The binder covers a surface of a plant glutaredoxin domain-containing protein (from Pentapetalae) made up of a short, largely nonpolar strand, a neighbouring loop and the helices around them, where leucines lie among charged side chains. These structures and outcomes are all computed, and none has been tested at the bench.

Target sequence: MESVMKLGGESPVVIFTKSNCCISHSIETLIRSFGANPTIYELDELSNGMEMEKALVELGCKPSVPAVFIGKELVGGSNEIMSLNLRGNKLKQLLIRAKAIWV

Starting binder, a nanobody: DVQLVESGGGLVQPGGSLRLSCAASGFTISSYTMGWFRQAPGKEREFIGAINSESGSTFYAVSVKGRFTISRDNSKNTLYLQMNSLRPEDTAVYYCAATSFLVLQIRELADYWGQGTLVTVSS

Computed backbone of the complex, before any changes:
């Protein structure tokens, strides 16, 4: 839990993923299309990645990845991100608030 | 007809305790991720904590962790916030929120909001 929250708060946008996760790549591409530069952590390449994956599931991420933090707060996975993108462009507004992009 | 109604706010001295209630109607709280937010005058509404619909796990903002506890009573369709060791900086209007998503740590994900209950911590 502490490691996930620490790493998730390191930059304006943080994405937890695993190698070869197609859904995570789609979410990363979407966020980059706004001009943001997310920090990517591949849990299968981290020594404590399994602990962090369990923490993400406990926080409500199902599946555990992708898990997206914006402005040091857990937004969630693909369902949450896509919903915010479709609902009045709220995803862009979050990225601006987090200073991940400039308008 | 979905409604969230907070109650239990009031004036309390520093170091005191207060329990807030959020009565829900029009939906079953066990099917939603529920949470508490607060808004101090002139500030944006901020996340306090949430209880996950599926796991029942709780998560808290750093500013309140160890002092505040979220619980729910599904038979009464009611969410609670137990606030201990209250400080003047806890003064705010407290809001109950619900989402059909599994994560509720940002206000933009809330589908439903209560009207709020005022908590004032002052000597």
């Amino acid at each position: 839990m502490e490691s996930v929250m620490k790493l998730g708060g390191e930059s304006p946008v943080v994405i937890f993923t695993k190698s070869n996760c197609c859904i995570s790549h789609s979410i990363e591409t979407l966020i980059r299309s706004f001009g943001a530069n997310p920090t990517i952590y591949e849990l299968d390449e981290l020594s404590n990645g399994m602990e962090m994956e369990k923490a993400l599931v406990e926080l409500g991420c199902k599946p555990s990845v992708p898990a997206v933090f914006i402005g040091k707060e857990l937004v969630g996975g693909s369902n949450e991100i896509m919903s915010l993108n479709l609902r009045g462009n709220k995803l862009k507004q979050l990225l601006i608030r987090a200073k991940a992009i400039w308008v | 007809d979905v409604q969230l109604v907070e109650s239990g706010g009031g004036l309390v001295q520093p170091g005191g305790s207060l329990r807030l209630s959020c009565a829900a109607s029009g939906f079953t709280i066990s099917s939603y991720t529920m949470g508490w937010f607060r808004q101090a005058p002139g500030k944006e509404r901020e996340f306090i904590g949430a209880i996950n619909s599926e796991s029942g796990s709780t998560f808290y903002a750093v500013s309140v962790k160890g002092r505040f506890t979220i619980s729910r009573d599904n038979s009464k369709n009611t969410l609670y916030l137990q606030m201990n060791s209250l400080r003047p900086e806890d003064t705010a209007v407290y809001y109950c929120a619900a989402t059909s998503f599994l994560v509720l740590q940002i206000r933009e994900l809330a589908d439903y909001w209560g009207q709020g209950t005022l908590v004032t911590v002052s000597s």

Numbering runs sequentially along each chain, with no antibody scheme. The binder's CDR3 loop spans the target's strand, Glu73 to Gly76, and reaches the helices beyond it, while CDR2 meets the target's Met5, Leu59 and Lys62. Each candidate is built from the best design so far and compared with it.

## Candidate 1

With Ile106Val and Leu109Lys in CDR3, the binder is predicted to bind far worse than the start. Ile106 originally rests on target Glu73, Val75 and Leu94, and Leu109 on Val75, Glu80 and Leu84. The variant has no reliable placement. Shortening one side chain and charging the other may spoil a shared hydrophobic patch.

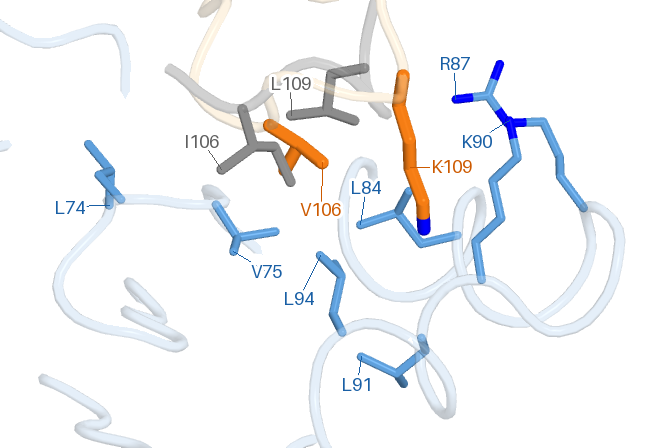
Ile106Val and Leu109Lys overlaid on the earlier pose, with old side chains gray, new ones orange and target residues, including Val75, Leu84 and Leu94, blue. In every panel, a dashed line is a polar contact in that particular model; the text goes by what most predictions agree on, which may be fewer bonds.

## Candidate 2

Leu102Ser and Ile106Ser make binding far less likely, by the model. Ser102 hydrogen bonds to the backbone of target Gly60 but gives up leucine's contact with Lys62. Ser106 leaves target Val75 and only grazes Glu73, Leu74 and Leu94. The lost nonpolar contact probably outweighs the new bond.

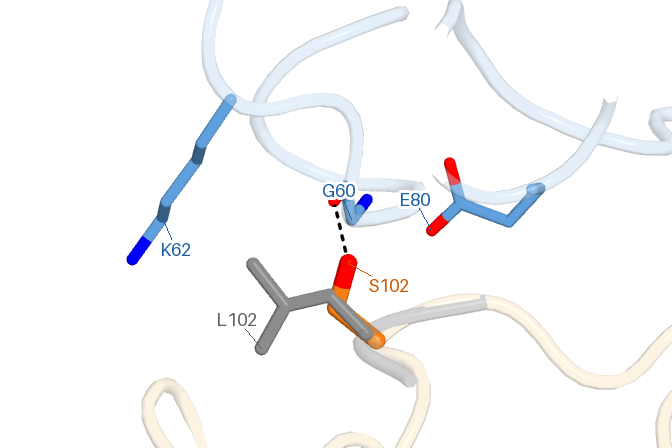
Leu102Ser beside target Gly60, Lys62 and Glu80.

## Candidate 3

Phe101Asn, Leu102Ile and Arg107Ser, all in CDR3, give worse predicted binding. Phe101 lies across target Asn79, Glu80 and Ser83, whereas asparagine touches Glu80 and hydrogen bonds to Ser83. Position 102 trades target Gly60 and Lys62 for a backbone bond to Glu80. Ser107 removes a positive charge near target Arg97, but any relief seems insufficient.

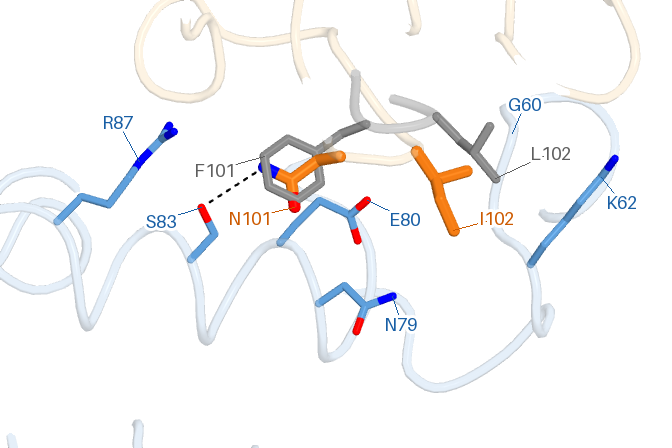
Phe101Asn and Leu102Ile near target Gly60, Glu80 and Ser83.

## Candidate 4

A binder carrying Phe101Tyr, Val103Trp and Ile106Ser is predicted to bind far worse. The model cannot place it with confidence. Tryptophan may be too large for valine's spot against target Gly60 and Leu74, and serine again removes nonpolar bulk at binder position 106.

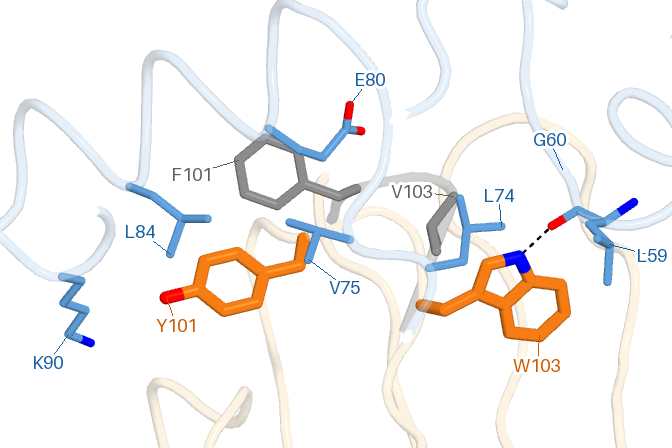
Val103Trp and Phe101Tyr with target Gly60, Leu74 and Glu80.

## Candidate 5

Asn52His in CDR2, with Phe101Arg and Ile106Lys, leaves the binder far less likely to bind, by the model. Asn52 starts out just brushing target Leu59 and Gly60. No dependable complex emerges, so the cause is uncertain, though lysine seems ill suited to the target's Val75 and Leu94.

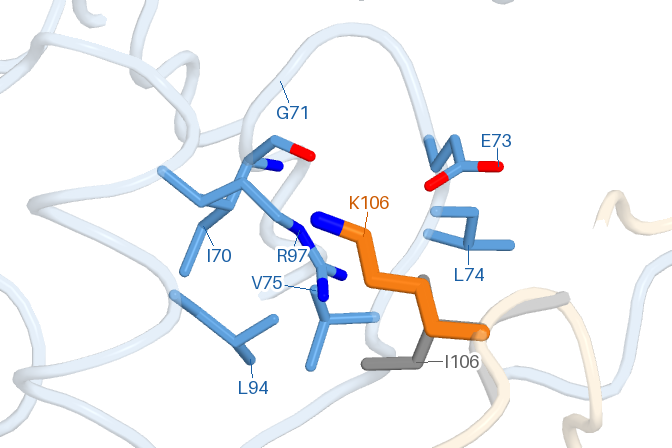
Ile106Lys overlaid on the earlier pose, near target Glu73, Val75 and Leu94.

## Candidate 6

After Ser57Asn, Phe59Ser and Phe101His, predicted binding is about the same. Position 57 still skims target Glu58, while Ser59 loses phenylalanine's packing against Met5 and Leu59. His101 touches and hydrogen bonds to target Glu80, which might offset that loss. The edits are not kept.

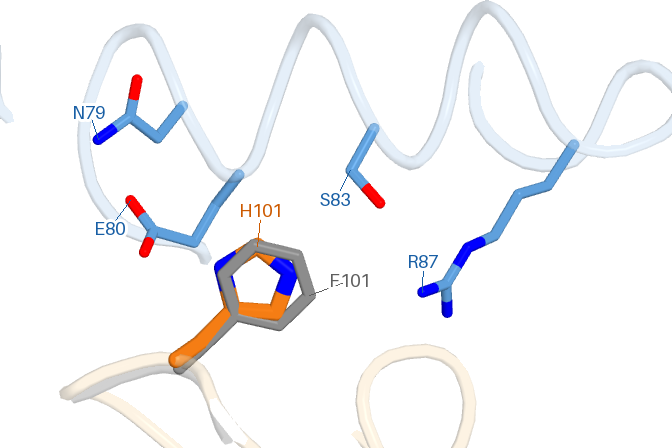
Phe101His beside target Asn79, Glu80, Ser83 and Arg87.

## Candidate 7

The pair Val103Lys and Gln105His is predicted to bind far worse. In the starting design both positions touch target Leu74, and Gln105 hydrogen bonds to its backbone. The variant finds no convincing position, perhaps because a long, charged lysine fits poorly where valine sits.

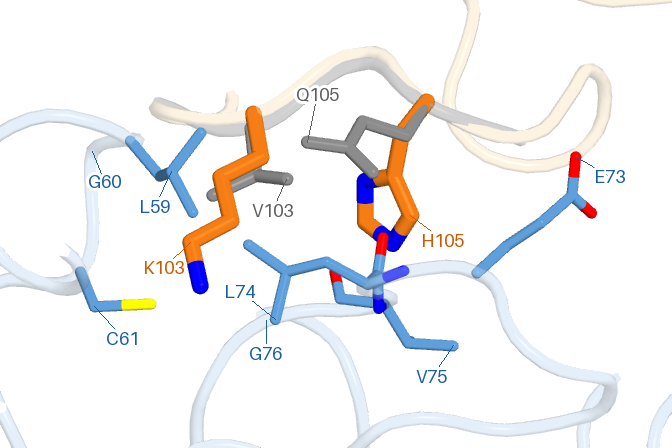
Val103Lys and Gln105His overlaid on the earlier pose, near target Gly60 and Leu74.

## Candidate 8

By the model, Phe59Arg with Leu102Phe is far less likely to bind. Arg59 keeps target Leu59 but loses Met5, and Phe102 meets target Gly60 and Lys62 as leucine does. These modest contact changes do not explain so large a drop.

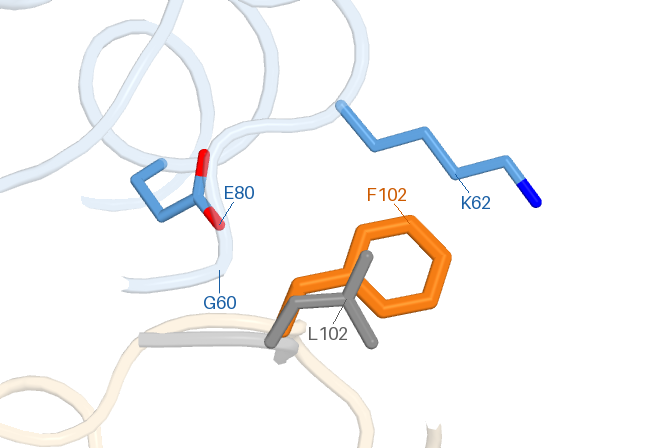
Leu102Phe beside target Gly60, Lys62 and Glu80.

## Candidate 9

With Glu54Gly, Leu102Asn and Gln105Tyr, the binder is predicted to bind better. Gly54 gives up a salt bridge to target Lys62, but Asn102 hydrogen bonds to that residue's backbone and, through its own backbone, to Glu80. Tyr105 lies against target Leu59 and Leu74, bonding to the backbone of Leu59 in place of Leu74. The binder's Asn52 also gains bonds to the backbone of Glu58 and Leu59.

Tyrosine plausibly suits this spot because its ring covers leucines while it still offers a polar group, though no edit is isolated. All three are carried forward in the new best design so far.

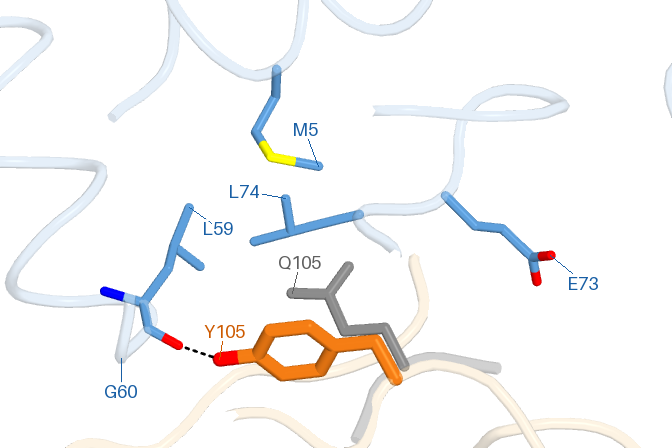
Gln105Tyr near target Leu59, Gly60 and Leu74.

## Candidate 10

Adding Phe101Trp and Ile106Lys to candidate 9 makes predicted binding far worse. Phe101 by now spans target Asn79, Glu80, Ser83 and Arg87. The variant's placement is unresolved, but a larger ring could crowd that helix, and Lys106 would bring charge to the target's Val75 and Leu94.

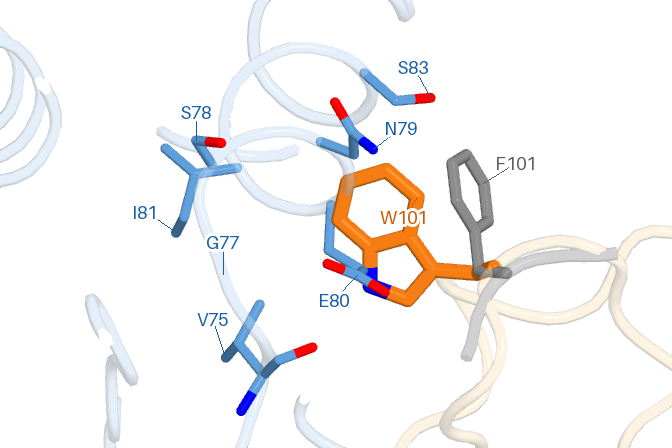
Phe101Trp overlaid on the earlier pose, near target Asn79, Glu80 and Ser83.

## Candidate 11

Phe101Leu, Ile106Ser and Glu108Asp yield a design far less likely to bind, by the model. Leu101 retains only target Glu80 and Ser83, and Ser106 scarcely reaches Glu73. Asp108 preserves the salt bridge to target Arg97 but loses Lys90 and Leu94. Each side chain is smaller, and together they probably cover too little surface.

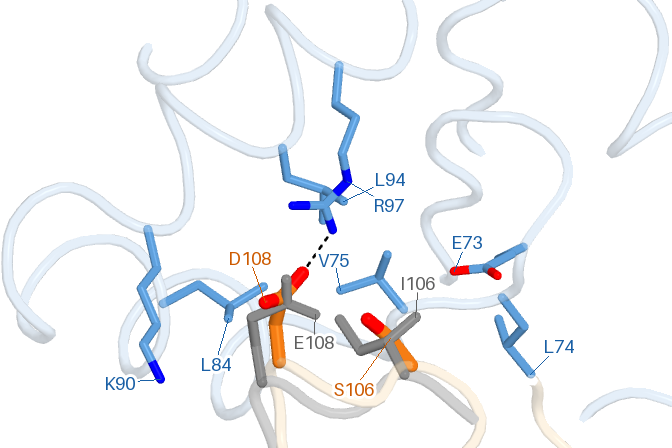
Glu108Asp and Ile106Ser near target Glu73, Leu94 and Arg97.

## Candidate 12

The combination of Asn52Val, Asn102Phe and Leu109Tyr is predicted to bind far worse. No trustworthy pose results. Valine and phenylalanine side chains cannot make the asparagines' hydrogen bonds to the target backbone, and tyrosine may overfill leucine's place against target Glu80 and Leu84.

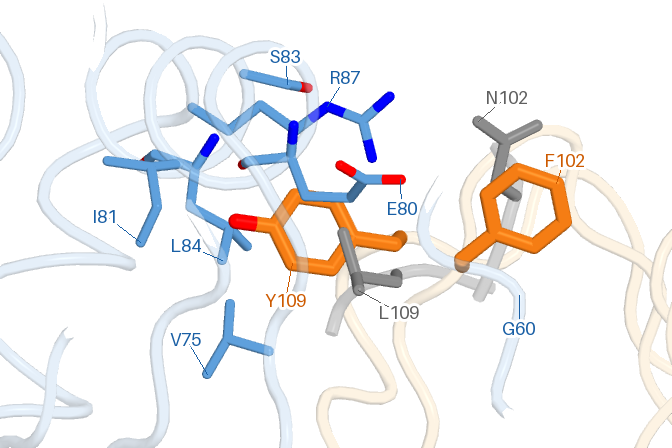
Asn102Phe and Leu109Tyr overlaid on the earlier pose, near target Gly60, Glu80 and Leu84.

## Candidate 13

Binding is far less likely, by the model, with Phe59Arg, Glu108Leu and Leu109His. The complex is too uncertain to read contacts from. Leu108 cannot form a salt bridge with target Arg97, and the other edits put polar groups where nonpolar ones meet target Met5, Leu59 and Leu84. Any of these could contribute.

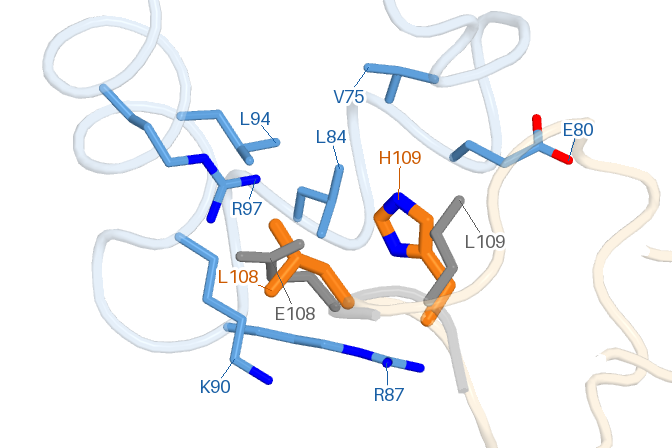
Glu108Leu and Leu109His overlaid on the earlier pose, near target Leu84, Leu94 and Arg97.

## Candidate 14

Asn102Ser, Tyr105Gln and Ile106Thr are predicted to make binding worse. Ser102 bonds to the backbone of target Gly60 instead of Lys62, and Gln105 returns to Leu74's backbone, leaving Leu59. Thr106 holds target Glu73 but not Val75 or Leu94, suggesting that a branched shape alone cannot replace isoleucine.

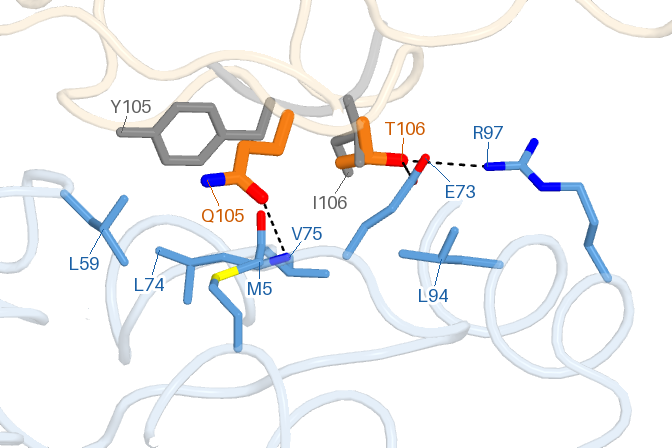
Ile106Thr and Tyr105Gln near target Leu59, Glu73, Leu74 and Val75.

## Candidate 15

With Asn52Leu and Val103Tyr, the design is far less likely to bind, by the model. Tyr103 adds contacts with target Cys61 and Gly76 and hydrogen bonds to Glu80 and the Gly77 backbone. However, Leu52 merely leans on target Leu59, and the hydrogen bonds from binder positions 52 and 102 disappear. The larger ring may gain its contacts by displacing its neighbours.

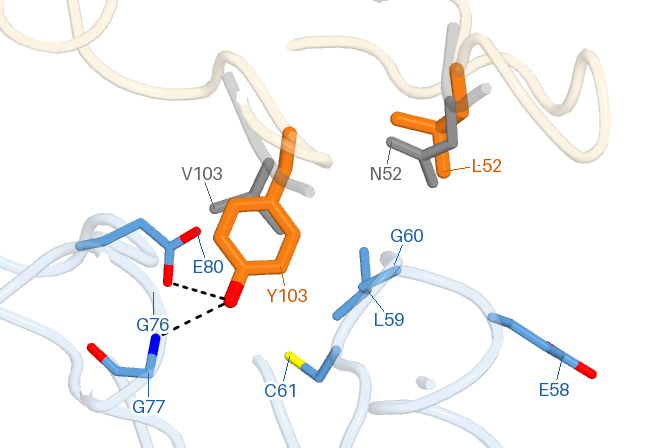
Val103Tyr and Asn52Leu near target Leu59, Cys61, Gly77 and Glu80.

## Candidate 16

Phe101Thr plus Leu109Arg is predicted to bind far worse. The model settles on no clear arrangement. Threonine offers the target helix around Ser83 less surface than phenylalanine, and arginine, despite the nearby target Glu80, probably matches Leu84 poorly.

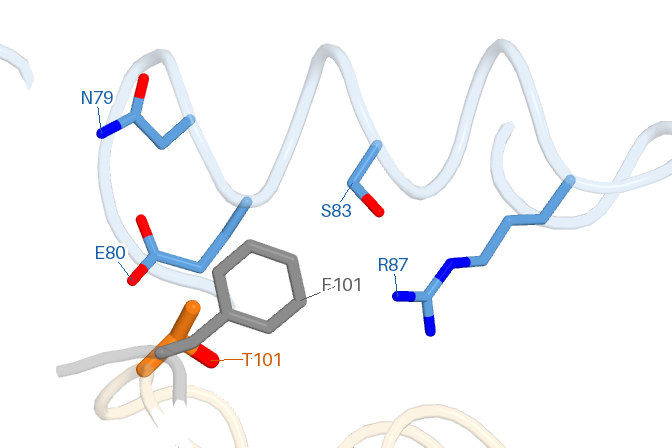
Phe101Thr overlaid on the earlier pose, near target Asn79, Glu80, Ser83 and Arg87.

## Candidate 17

The model rates Phe101Val with Asn102Pro as less likely to bind. Val101 keeps target Asn79 and Glu80 but falls short of Ser83 and Arg87. Proline has neither a polar side chain nor a backbone NH, which likely explains why position 102 loses its bonds to target Lys62 and Glu80.

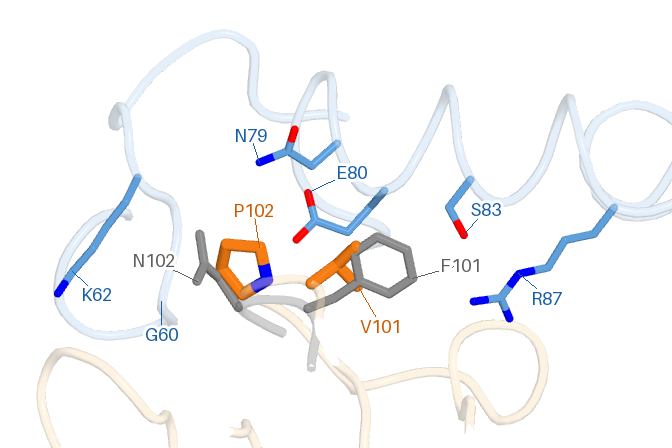
Phe101Val and Asn102Pro near target Lys62, Glu80 and Ser83.

## Candidate 18

Ser57Asn, together with the reversions Asn102Leu and Tyr105Gln, is predicted to bind worse. Asn57, like serine, only grazes target Glu58. Leu102 touches target Lys62 without bonding to its backbone, and Gln105 loses Leu59. Since Gly54 remains, this suggests that Asn102, Tyr105 or both contribute to candidate 9's gain.

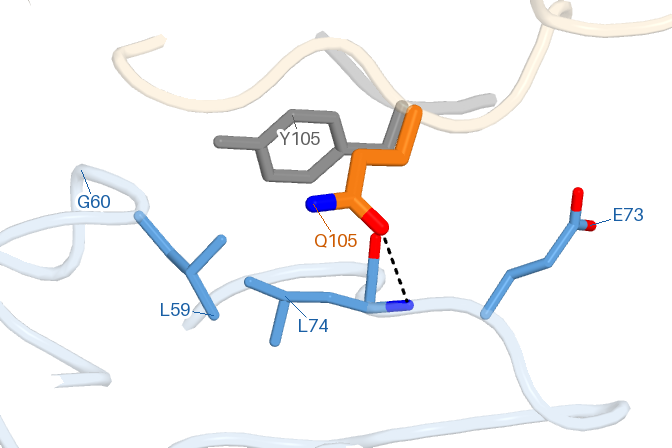
Tyr105Gln beside target Leu59, Gly60, Glu73 and Leu74.

## Candidate 19

Ser57Phe and Asp111Ile make the binder more likely to bind, by the model. Where serine hardly meets target Glu58, Phe57 settles against Met1, Glu58 and Leu59. Ile111 forfeits a salt bridge to target Arg87 and makes no lasting contact. The ring's added packing is the likelier source of the gain, though the edits are not tested separately. Both are kept.

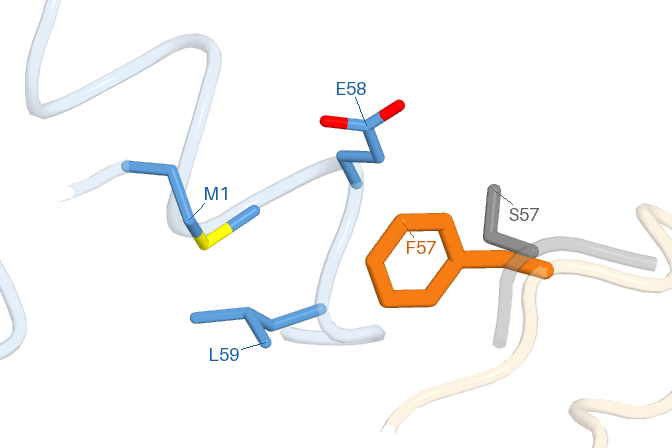
Ser57Phe beside target Met1, Glu58 and Leu59.

## The final design

Candidate 19 is the best overall and is predicted to bind far better than the start, with a confidently modelled interface. It carries Glu54Gly, Ser57Phe, Leu102Asn, Gln105Tyr and Asp111Ile.

Final sequence: DVQLVESGGGLVQPGGSLRLSCAASGFTISSYTMGWFRQAPGKEREFIGAINSGSGFTFYAVSVKGRFTISRDNSKNTLYLQMNSLRPEDTAVYYCAATSFNVLYIRELAIYWGQGTLVTVSS

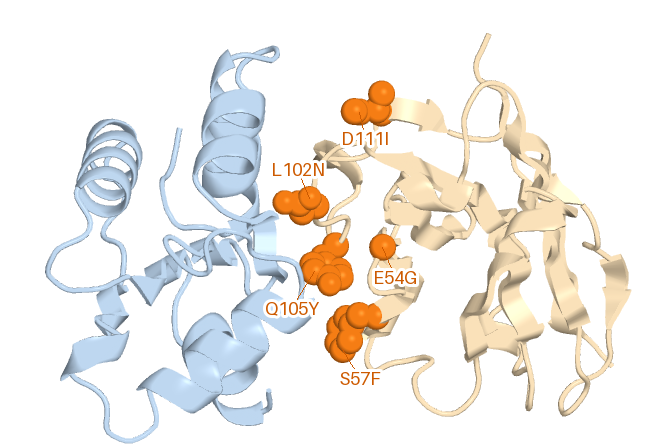
The final complex, with the target pale blue, the binder pale orange and side chains that differ from the start as orange spheres.

## What this target wants

The predictions favor a nonpolar CDR3 core, with Ile106 on target Val75 and Leu94, Leu109 on Leu84, and a compact Val103 against Gly60 and Glu80. Around it they favor a ring at binder position 101 over target Glu80, and Glu108 paired with target Arg97. Target Leu59 is best covered by the binder's aromatic Phe57, Phe59 and Tyr105, with Asn52 and Tyr105 bonding to its backbone. Asparagine also appears to suit position 102, although it is not among the final model's main contacts.

Because edits always come in groups, these preferences are inferences. The salt bridges from binder positions 54 and 111 appear dispensable. What the predictions suggest avoiding is a smaller or polar residue at 106, a bulky or charged one at 103, and a charged or polar aromatic one at 109.